User: A methionine at the very start of the target, a YceI family protein from Betaproteobacteria, sits between the two chains of this antibody Fv. What holds the complex together?

Target: MQLKTKATVLGARHFNDVVDGTKHDFTKIHVVMPVSTNSGAEVGFNTQTINFGTAAEFEKLKNLPFPVEAELDIELTTKGMVCHGFKHIGKAELKVAA

Starting design: VH: EVQLVQSGAEVKKPGSSVKVSCKASGYSFRSGSISWVRQAPGQGLEWMGEILIIFDHTYYAQKFQGRVTITADESTSTAYMELSSLRSEDTAVYYCARLIFFIMAFAYWGQGTLVTVSS VL: NFMLTQPHSVSESPGKTVTISCTRSSGSIEDYAVQWYQQRPGSAPTTVIYRDDDRPSGVPDRFSGSIDSSSNSASLTISGLKTEDEADYYCQSVDSSRNVYVFGGGTKLTVL

Folding the sequences together gives this model.
């Protein structure tokens, strides 16, 4: 299942190396998720780490003024959420957590 | 334990609408999605649509596009399916089902709601 | 959309083994996970296999799933058949290009 959504992105990280004979080559983005209002079990900010291509994709992100608002193209897979597209919309500000 | 409890059976006239509820309990309502699947008498399973709760995003099968509306109320942990312009071929059992992220399976099913469309 | 084609019915004796096929009409069966559901008369479906070959807790190990890439199909295999296995069985996968889930037409298993 695929969707296009606006989200606040806090940052990104990349990795390209071999660990225990397995190659890892990825970029990950740290996306703010809404807190559940019906459970009382959550406060503050919640985040998901989402895959965004290979480590090469980090070059598109490294100079952005995080936190940012972005439009993300997300696919839901059996291996998790995968971001296929990242469109910077503007700077985001986090509200102070209560 | 995870439970999906649906509203009771309904009898409707052609041209009207029906709204079926699905109350979820025993898990974080945001941790998955709610799909709606129907089954006409003696027929197979037919997927109608899905809501991703955390994104407030809906998907609809093309067959139902324009007639079905799927919503959720996080404050009551309840999903809704509304089917409009009812016809006799819409007579079916309507199920809600929870899809668990990353396994992509409908792991929990409601008890079903029989909707009968007759004149 | 793609279709998932299942045999309409299968039957076998208690203690024997059956295999129910699920053939994908377009796109590769390997690209998206296949689930299998059991539905007894008057009941909601229950998951017996997910992600091609995984069993939920409480499902007997006599239920197994497999993928055959050469025939572009998935299979549900039930060994040591019991009369309680008499049910309808549905495969299911996803069409990500159209954002839909697709069920197979269903297979009625009779245990004679």
């Amino acid at each position: 299942m695929q969707l296009k959504t606006k989200a606040t992105v806090l940052g990104a990280r990349h990795f390209n190396d071999v660990v225990d004979g397995t190659k890892h080559d990825f970029t990950k983005i740290h996306v703010v998720m809404p807190v559940s209002t019906n459970s009382g079990a959550e406060v503050g900010f919640n985040t998901q780490t989402i895959n965004f291509g290979t480590a090469a994709e980090f070059e598109k992100l490294k100079n952005l003024p995080f936190p940012v608002e972005a439009e993300l193209d997300i696919e839901l897979t059996t291996k998790g959420m995968v971001c296929h597209g990242f469109k910077h919309i503007g700077k985001a500000e986090l509200k102070v957590a209560a | 334990e995870v439970q999906l409890v649906q509203s009771g059976a309904e009898v409707k006239k052609p041209g009207s609408s029906v709204k079926v509820s699905c109350k979820a309990s025993g898990y974080s309502f945001r941790s998955g999605s709610i799909s709606w699947v129907r089954q006409a008498p003696g027929q197979g399973l037919e997927w109608m649509g899905e809501i991703l709760i955390i994104f407030d995003h809906t998907y609809y099968a093309q067959k139902f596009q324009g007639r079905v509306t799927i919503t959720a109320d996080e404050s009551t942990s309840t999903a809704y399916m509304e089917l409009s312009s009812l016809r006799s071929e819409d007579t079916a059992v309507y199920y809600c089902a929870r899809l668990i992220f990353f396994i992509m399976a409908f792991a929990y099913w409601g008890q079903g709601t029989l909707v009968t469309v007759s004149s | 959309n793609f279709m998932l084609t299942q045999p309409h019915s299968v039957s076998e004796s208690p203690g024997k083994t059956v295999t129910i096929s699920c053939t994908r009409s377009s796109g590769s069966i390997e690209d998206y996970a296949v689930q299998w559901y059991q539905q007894r008369p008057g009941s909601a479906p229950t998951t017996v296999i997910y992600r091609d070959d995984d069993r939920p807790s409480g499902v007997p190990d006599r239920f197994s799933g497999s993928i055959d890439s050469s025939s572009n199909s998935a299979s549900l295999t039930i060994s040591g058949l019991k009369t309680e296995d008499e049910a309808d069985y549905y495969c299911q996968s996803v069409d990500s290009s159209r954002n839909v889930y697709v069920f197979g037409g269903g297979t009625k298993l009779t245990v004679l």

Advisor: Every structure here is predicted, and the binding outcomes are computed from those interfaces rather than measured. Numbering runs sequentially along each chain.

Target M1 rests against heavy-chain W47 and Y59 and light-chain N99 and Y101. Y59 and N99 also hydrogen-bond to the backbone of target Q2. Heavy-chain L52 and F55 cover a largely hydrophobic strand surface around target L3, while heavy-chain R30 and M104 reach target loop residues P34 and T78, respectively.

User: What happens with heavy-chain S28R and L52G plus light-chain S96T?

Advisor: This mutant is predicted to bind worse, so the starting design remains the template. It cannot be placed reliably on the target. Glycine removes the side chain that covers target L3 and L76, a plausible cost, though the other edits may contribute.

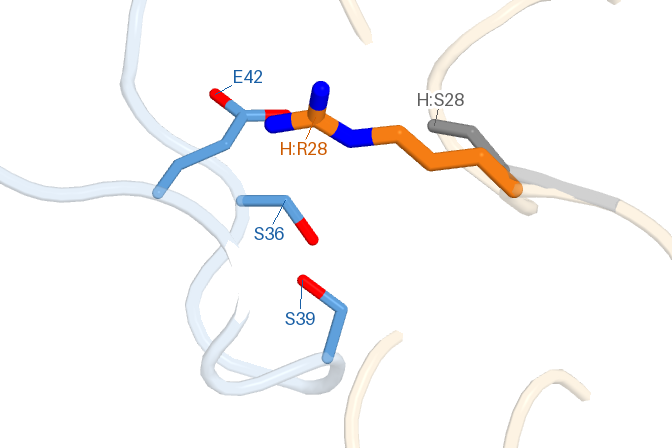
Heavy-chain S28R overlaid on the earlier pose, with the old side chain gray, the new one orange, and target S36, S39 and E42 blue. Dashes in these pictures mark polar contacts in a single prediction; the text follows the consensus of the predictions, so the two can differ.

User: And light-chain N99V alone?

Advisor: It is expected to be a far weaker binder, with no dependable pose. Asparagine lies against target M1 and Q2 and bonds to the Q2 backbone. Valine's side chain cannot make that hydrogen bond, which suggests it is an anchor.

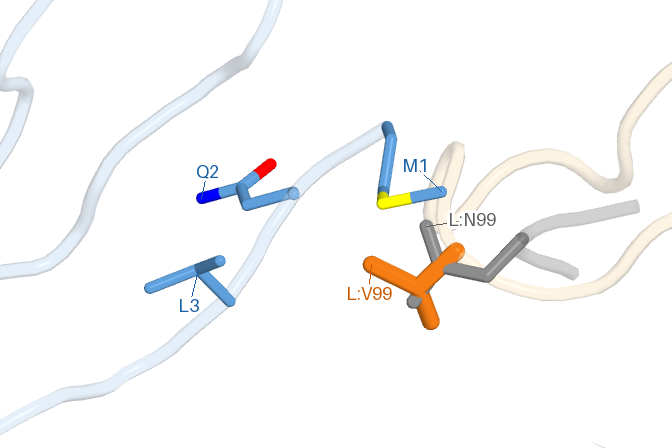
Light-chain N99V beside target M1, Q2 and L3.

User: What about heavy-chain S28V and R30F with light-chain Y32D?

Advisor: Predicted to bind better, this becomes the template. Where arginine meets only target P34, phenylalanine spans P34, V35 and S36, and heavy-chain E74 gains a hydrogen bond to S36. Neither of the other new side chains holds a steady contact, so the ring lying along this loop is the likeliest explanation.

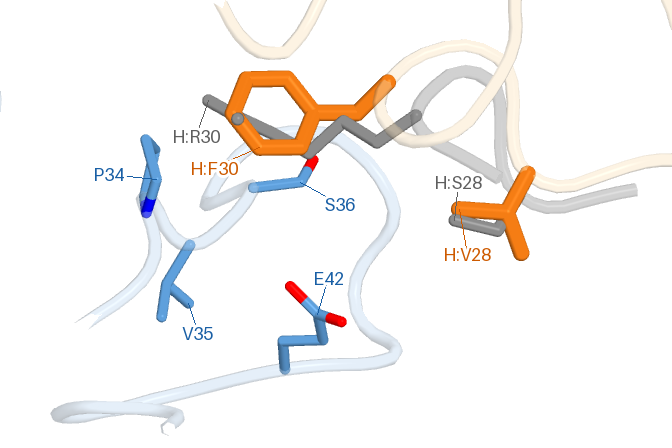
Heavy-chain R30F and S28V near target P34, V35 and S36.

User: How does heavy-chain V28N fare?

Advisor: It is about as likely to bind, by the model, and the template stays. Unlike valine, asparagine reaches target M33 and S36 and hydrogen-bonds to the P34 backbone. The pose shifts, however, and losses such as heavy-chain F55 leaving target M33 may offset the gains.

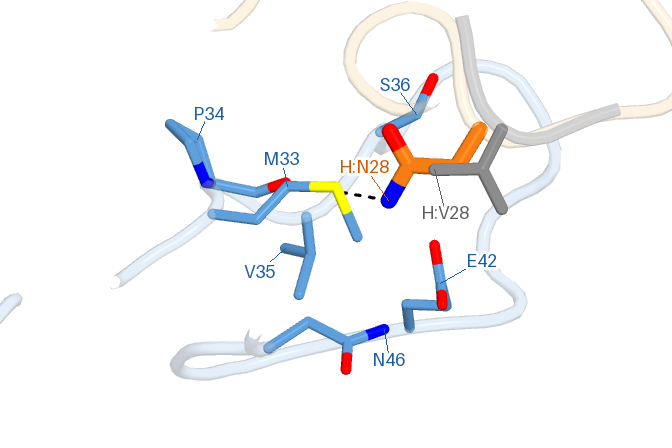
Heavy-chain V28N near target M33, P34 and S36, with the old binder overlaid on the new pose.

User: Suppose heavy-chain V28N comes with light-chain V100S and Y101R?

Advisor: That combination is expected to be a stronger binder and is carried forward. In a shifted pose, heavy-chain N28 hydrogen-bonds to target S36 and the P34 backbone. Light-chain position 100 still just grazes target M1, and R101 touches it less than tyrosine does. Since V28N alone is neutral, the light-chain edits seem to matter, though their contacts do not show how.

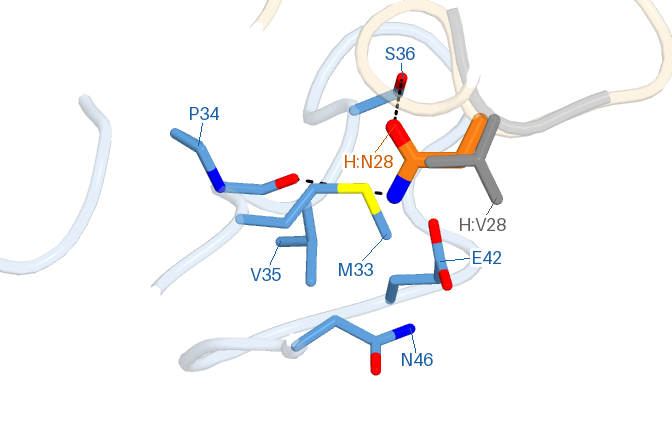
Heavy-chain V28N beside target P34 and S36, with the old binder superimposed on the new pose.

User: What does light-chain V94L do?

Advisor: It makes the design less likely to bind, by the model. Both side chains contact target M1, so the contacts leave this unexplained. Valine stays.

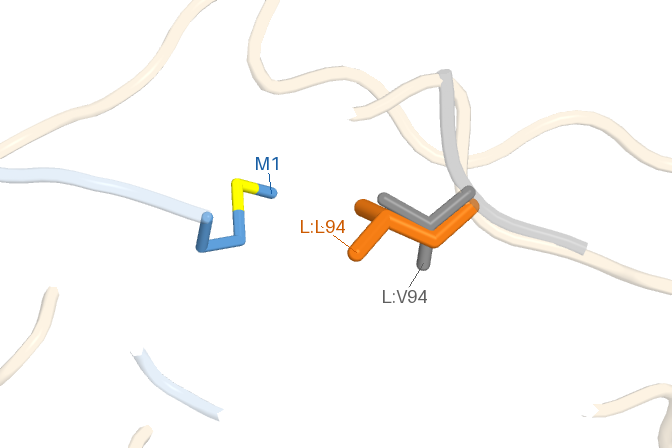
Light-chain V94L next to target M1.

User: And heavy-chain F55L with light-chain V94Y and S96G?

Advisor: The mutant is predicted to bind much worse, and its placement is uncertain. Heavy-chain F55 spans target L3, T5, V31, I74 and M81, a patch leucine may underfill. Tyrosine might also crowd target M1, which light-chain S96 only brushes.

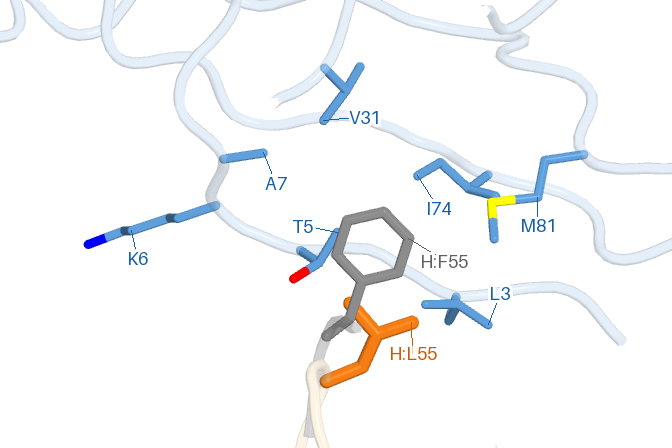
Heavy-chain F55L among target L3, T5, V31, I74 and M81.

User: What about heavy-chain S31Y, E50L and Y59H?

Advisor: A far weaker binder is expected, and no trustworthy pose emerges. In the template, heavy-chain S31 meets target M33, E50 skims target M1, and Y59 covers target M1 while bonding to the Q2 backbone. The shorter histidine may miss that bond, but no edit is isolated.

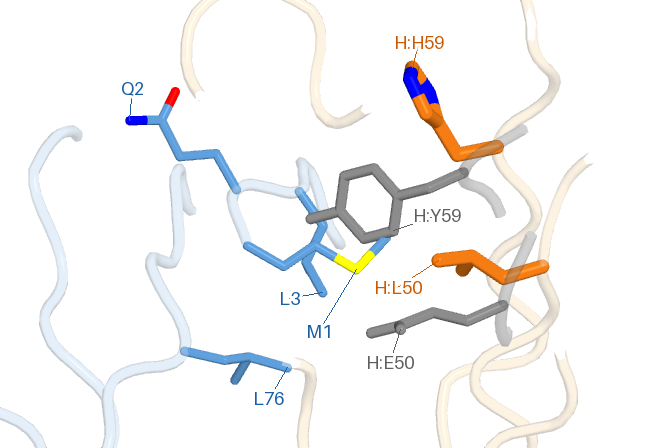
Heavy-chain Y59H and E50L with target M1, Q2, L3 and L76.

User: How about heavy-chain I100D?

Advisor: This mutant is predicted to bind better and takes over as the template. Neither residue steadily touches the target, although heavy-chain M104 gains contact with target G80. An indirect effect on the shape of CDR-H3 is possible.

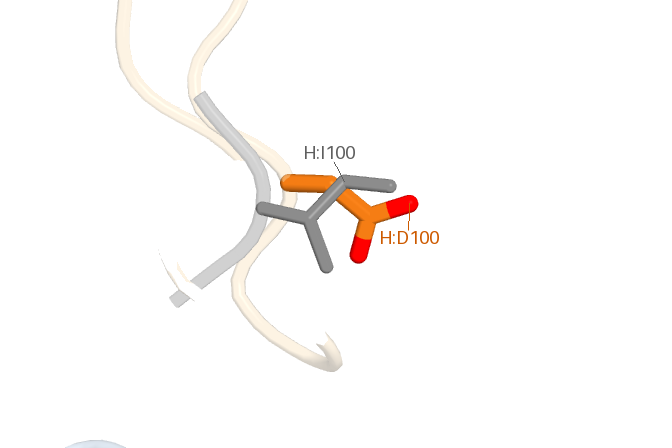
Heavy-chain I100D, with no target residue close enough to draw.

User: What follows from heavy-chain F30M and M104N with light-chain S96W?

Advisor: By the model, it is far less likely to bind, and its pose is unresolved. Heavy-chain F30 covers target M33 through V35, and M104 lies along target L76 through T78 and G80. Losing the ring or putting polar asparagine against leucine could weaken that packing, while tryptophan adds bulk near target M1.

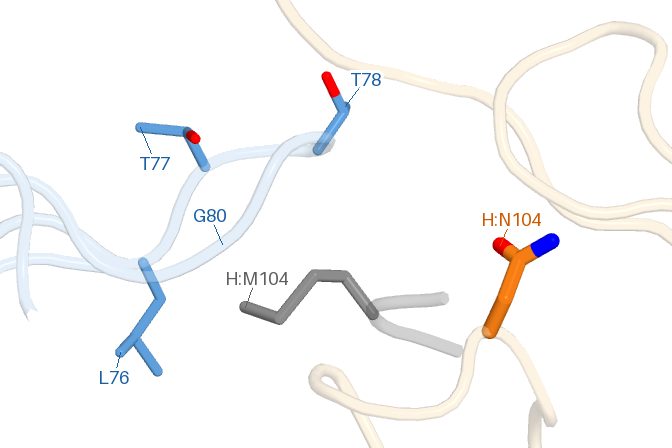
Heavy-chain M104N overlaid on the earlier pose, near target L76, T77, T78 and G80.

User: And heavy-chain F55N with light-chain R51L and R101M?

Advisor: It is expected to be a much weaker binder, without a reliable placement. Asparagine probably suits target L3, V31 and I74 poorly compared with phenylalanine. Leucine also cannot keep light-chain R51's hydrogen bond to the target T78 backbone, and R101M alters a contact with target M1.

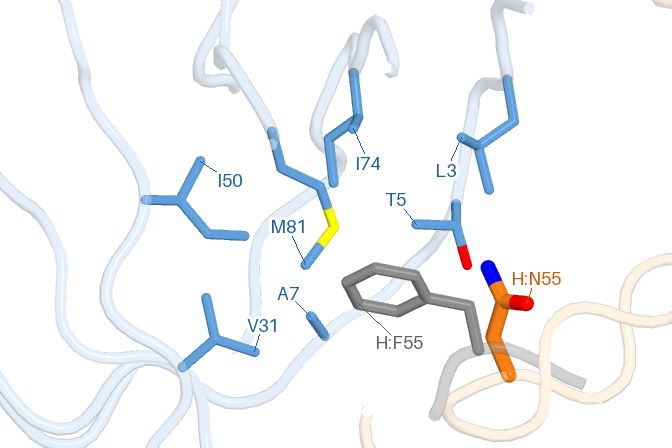
Heavy-chain F55N overlaid on the earlier pose, among target L3, T5, V31 and I74.

User: What about heavy-chain S33G with light-chain A33G, V94L and R98Q?

Advisor: The model makes this mutant more likely to bind, and all four edits enter the template. Light-chain position 94 trades target M1 for T77 and T78, while light-chain G33 eases away from T78. Heavy-chain N28 adds a bond to the target S36 backbone; the other edited positions stay out of steady contact. V94L alone is unfavorable in an earlier template, so context seems to matter, perhaps because removing alanine's methyl makes room.

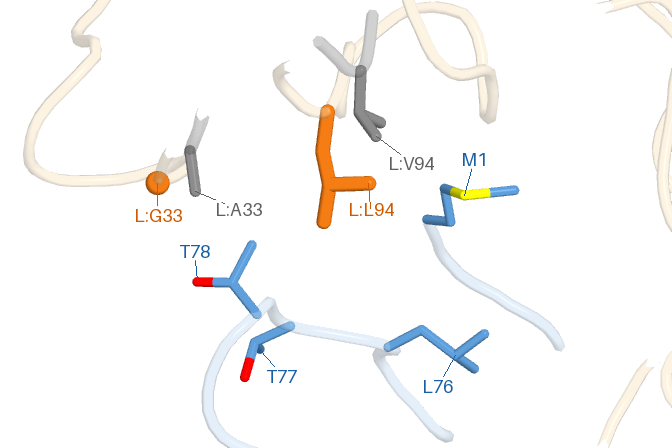
Light-chain V94L and A33G near target M1, T77 and T78.

User: How do heavy-chain N28T, L52I and M104F fare?

Advisor: Together they are predicted to bind far worse. Threonine loses asparagine's bonds to target P34 and S36, and isoleucine keeps target L76 but drops L3. Phenylalanine exchanges target T78 and G80 for M1 and T77. Any of these changes could contribute.

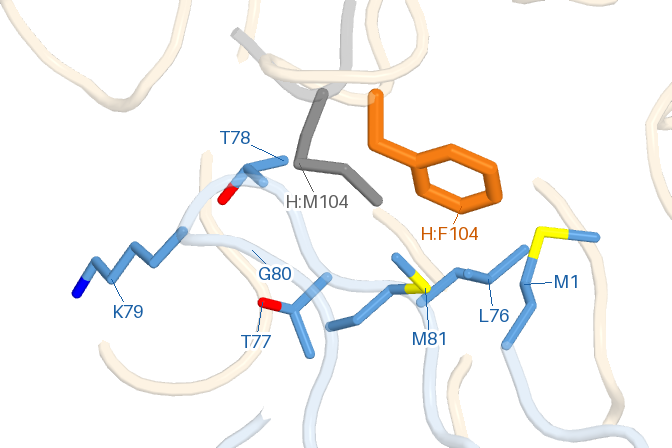
Heavy-chain M104F beside target M1 and L76 through M81.

User: And heavy-chain F29N with light-chain G33H and V34Q?

Advisor: This is much less likely to bind, by the model. Histidine gains hydrogen bonds to target T78, while glutamine finds no steady partner. The pose shifts, and heavy-chain positions 28 and 29 lose bonds to target P34 and S36, apparently outweighing the gain.

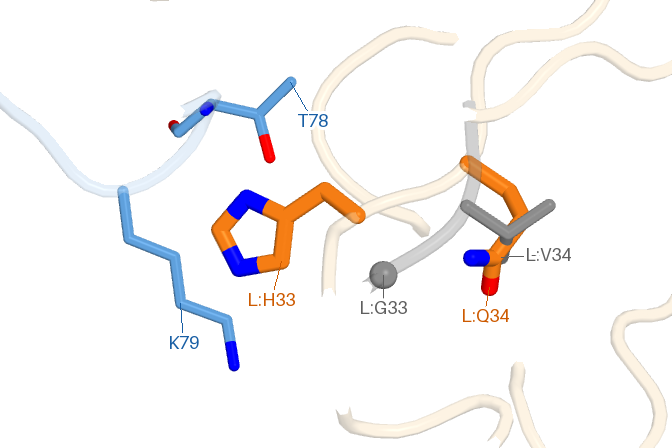
Light-chain G33H and V34Q near target T78 and K79.

User: What happens with heavy-chain F30R plus light-chain I29F and S100Q?

Advisor: The result is expected to be a far weaker binder. Arginine keeps none of phenylalanine's packing on target M33 through V35, the pose moves, and heavy-chain N28 loses its bonds to that loop's backbone. Contacts at the edited light-chain positions are unchanged, which points tentatively to F30R.

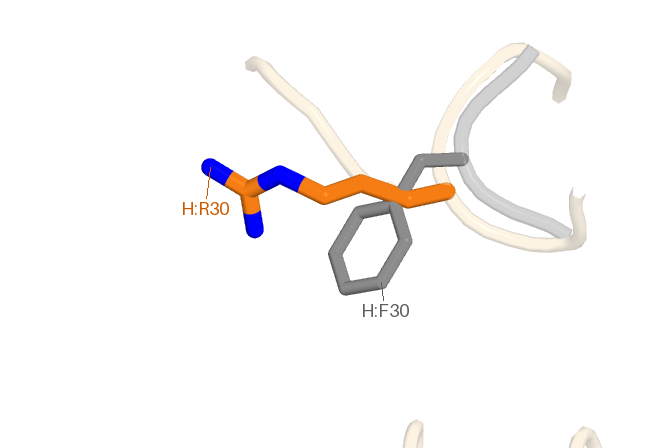
Heavy-chain F30R, with the old binder overlaid on the new pose and no target residue near enough to draw.

User: What about heavy-chain F55I and Y59F with light-chain V34T?

Advisor: It is predicted to bind much worse. Isoleucine retains only target L3 from the ring's patch. Heavy-chain F59 still covers target M1 but lacks the hydroxyl to bond with Q2, and threonine loses a faint contact with target T78. The pose also shifts, loosening heavy-chain N28's hold.

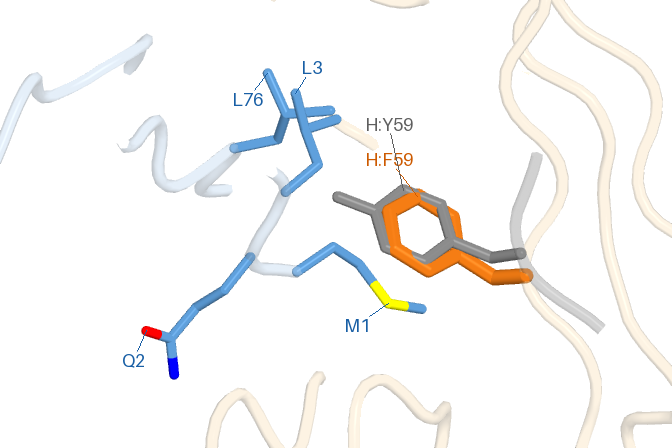
Heavy-chain Y59F beside target M1, Q2 and L3.

User: And heavy-chain L52M, F55L and H57F with light-chain R51L?

Advisor: Binding is far less likely, by the model. Heavy-chain M52 and L55 touch only target L76, although F57 keeps target L3. Light-chain position 51 moves from target K79 to T78. Poorer coverage of the strands may drive the pose shift, which again breaks heavy-chain N28's bonds to the target backbone.

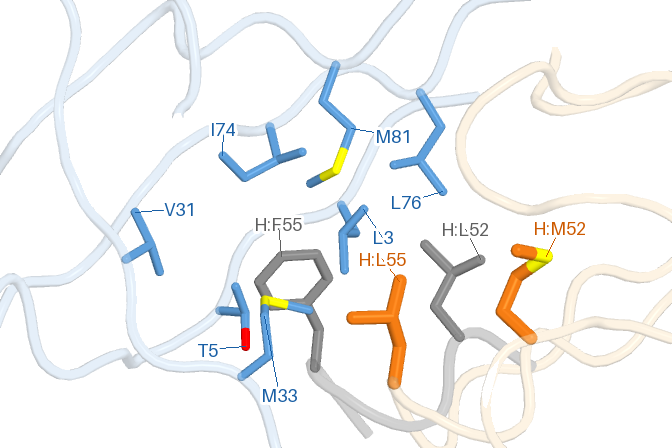
Heavy-chain F55L and L52M among target L3, T5, I74, L76 and M81.

User: What does light-chain S96G do alone?

Advisor: It is predicted to bind about equally well, so the template stands. Serine merely brushes target M1 and E75, and glycine still grazes M1. This suggests that heavy-chain F55L or light-chain V94Y accounts for the earlier loss when they accompany it.

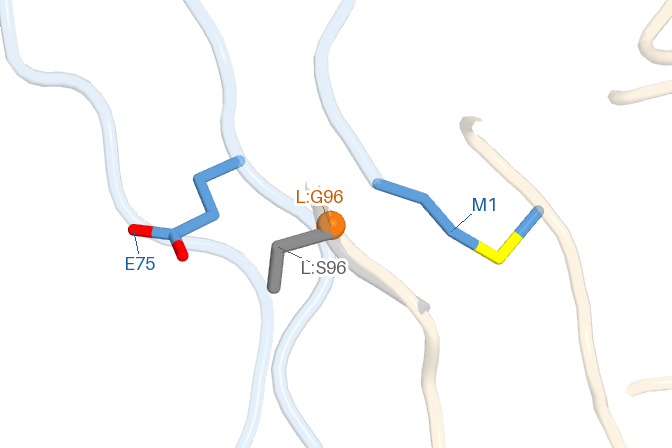
Light-chain S96G near target M1 and E75.

User: Which design is best overall?

Advisor: The current template, which is predicted to bind far better than the start, with a confidently modelled interface. It carries heavy-chain S28N, R30F, S33G and I100D, and light-chain Y32D, A33G, V94L, R98Q, V100S and Y101R.

Final design: VH: EVQLVQSGAEVKKPGSSVKVSCKASGYNFFSGGISWVRQAPGQGLEWMGEILIIFDHTYYAQKFQGRVTITADESTSTAYMELSSLRSEDTAVYYCARLDFFIMAFAYWGQGTLVTVSS VL: NFMLTQPHSVSESPGKTVTISCTRSSGSIEDDGVQWYQQRPGSAPTTVIYRDDDRPSGVPDRFSGSIDSSSNSASLTISGLKTEDEADYYCQSLDSSQNSRVFGGGTKLTVL

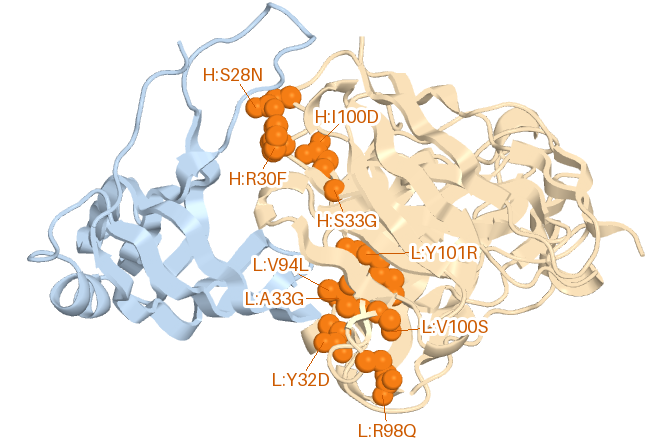
The whole final complex, with the target pale blue, the binder pale orange and side chains that differ from the start as orange spheres.

User: What does this target want from a binder?

Advisor: The predictions favor a hydrophobic center flanked by hydrogen bonds to the target's backbone. Heavy-chain L52 and aromatic F55 cover the strands around target L3. Heavy-chain Y59 and light-chain N99 pack against target M1 while their polar groups reach the Q2 backbone. The target's P34 to S36 loop suits an amide at heavy-chain 28 beside a ring at 30, and the T78 region suits nonpolar heavy-chain M104 and, in suitable surroundings, light-chain L94.

They disfavor shrinking those aromatic side chains, putting polar ones on the hydrophobic patches, or removing groups that bond to the backbone. Only light-chain N99 has such a loss isolated by a single edit; the other warnings are inferred from combinations. New contacts appear worthwhile only while the existing anchors stay in place.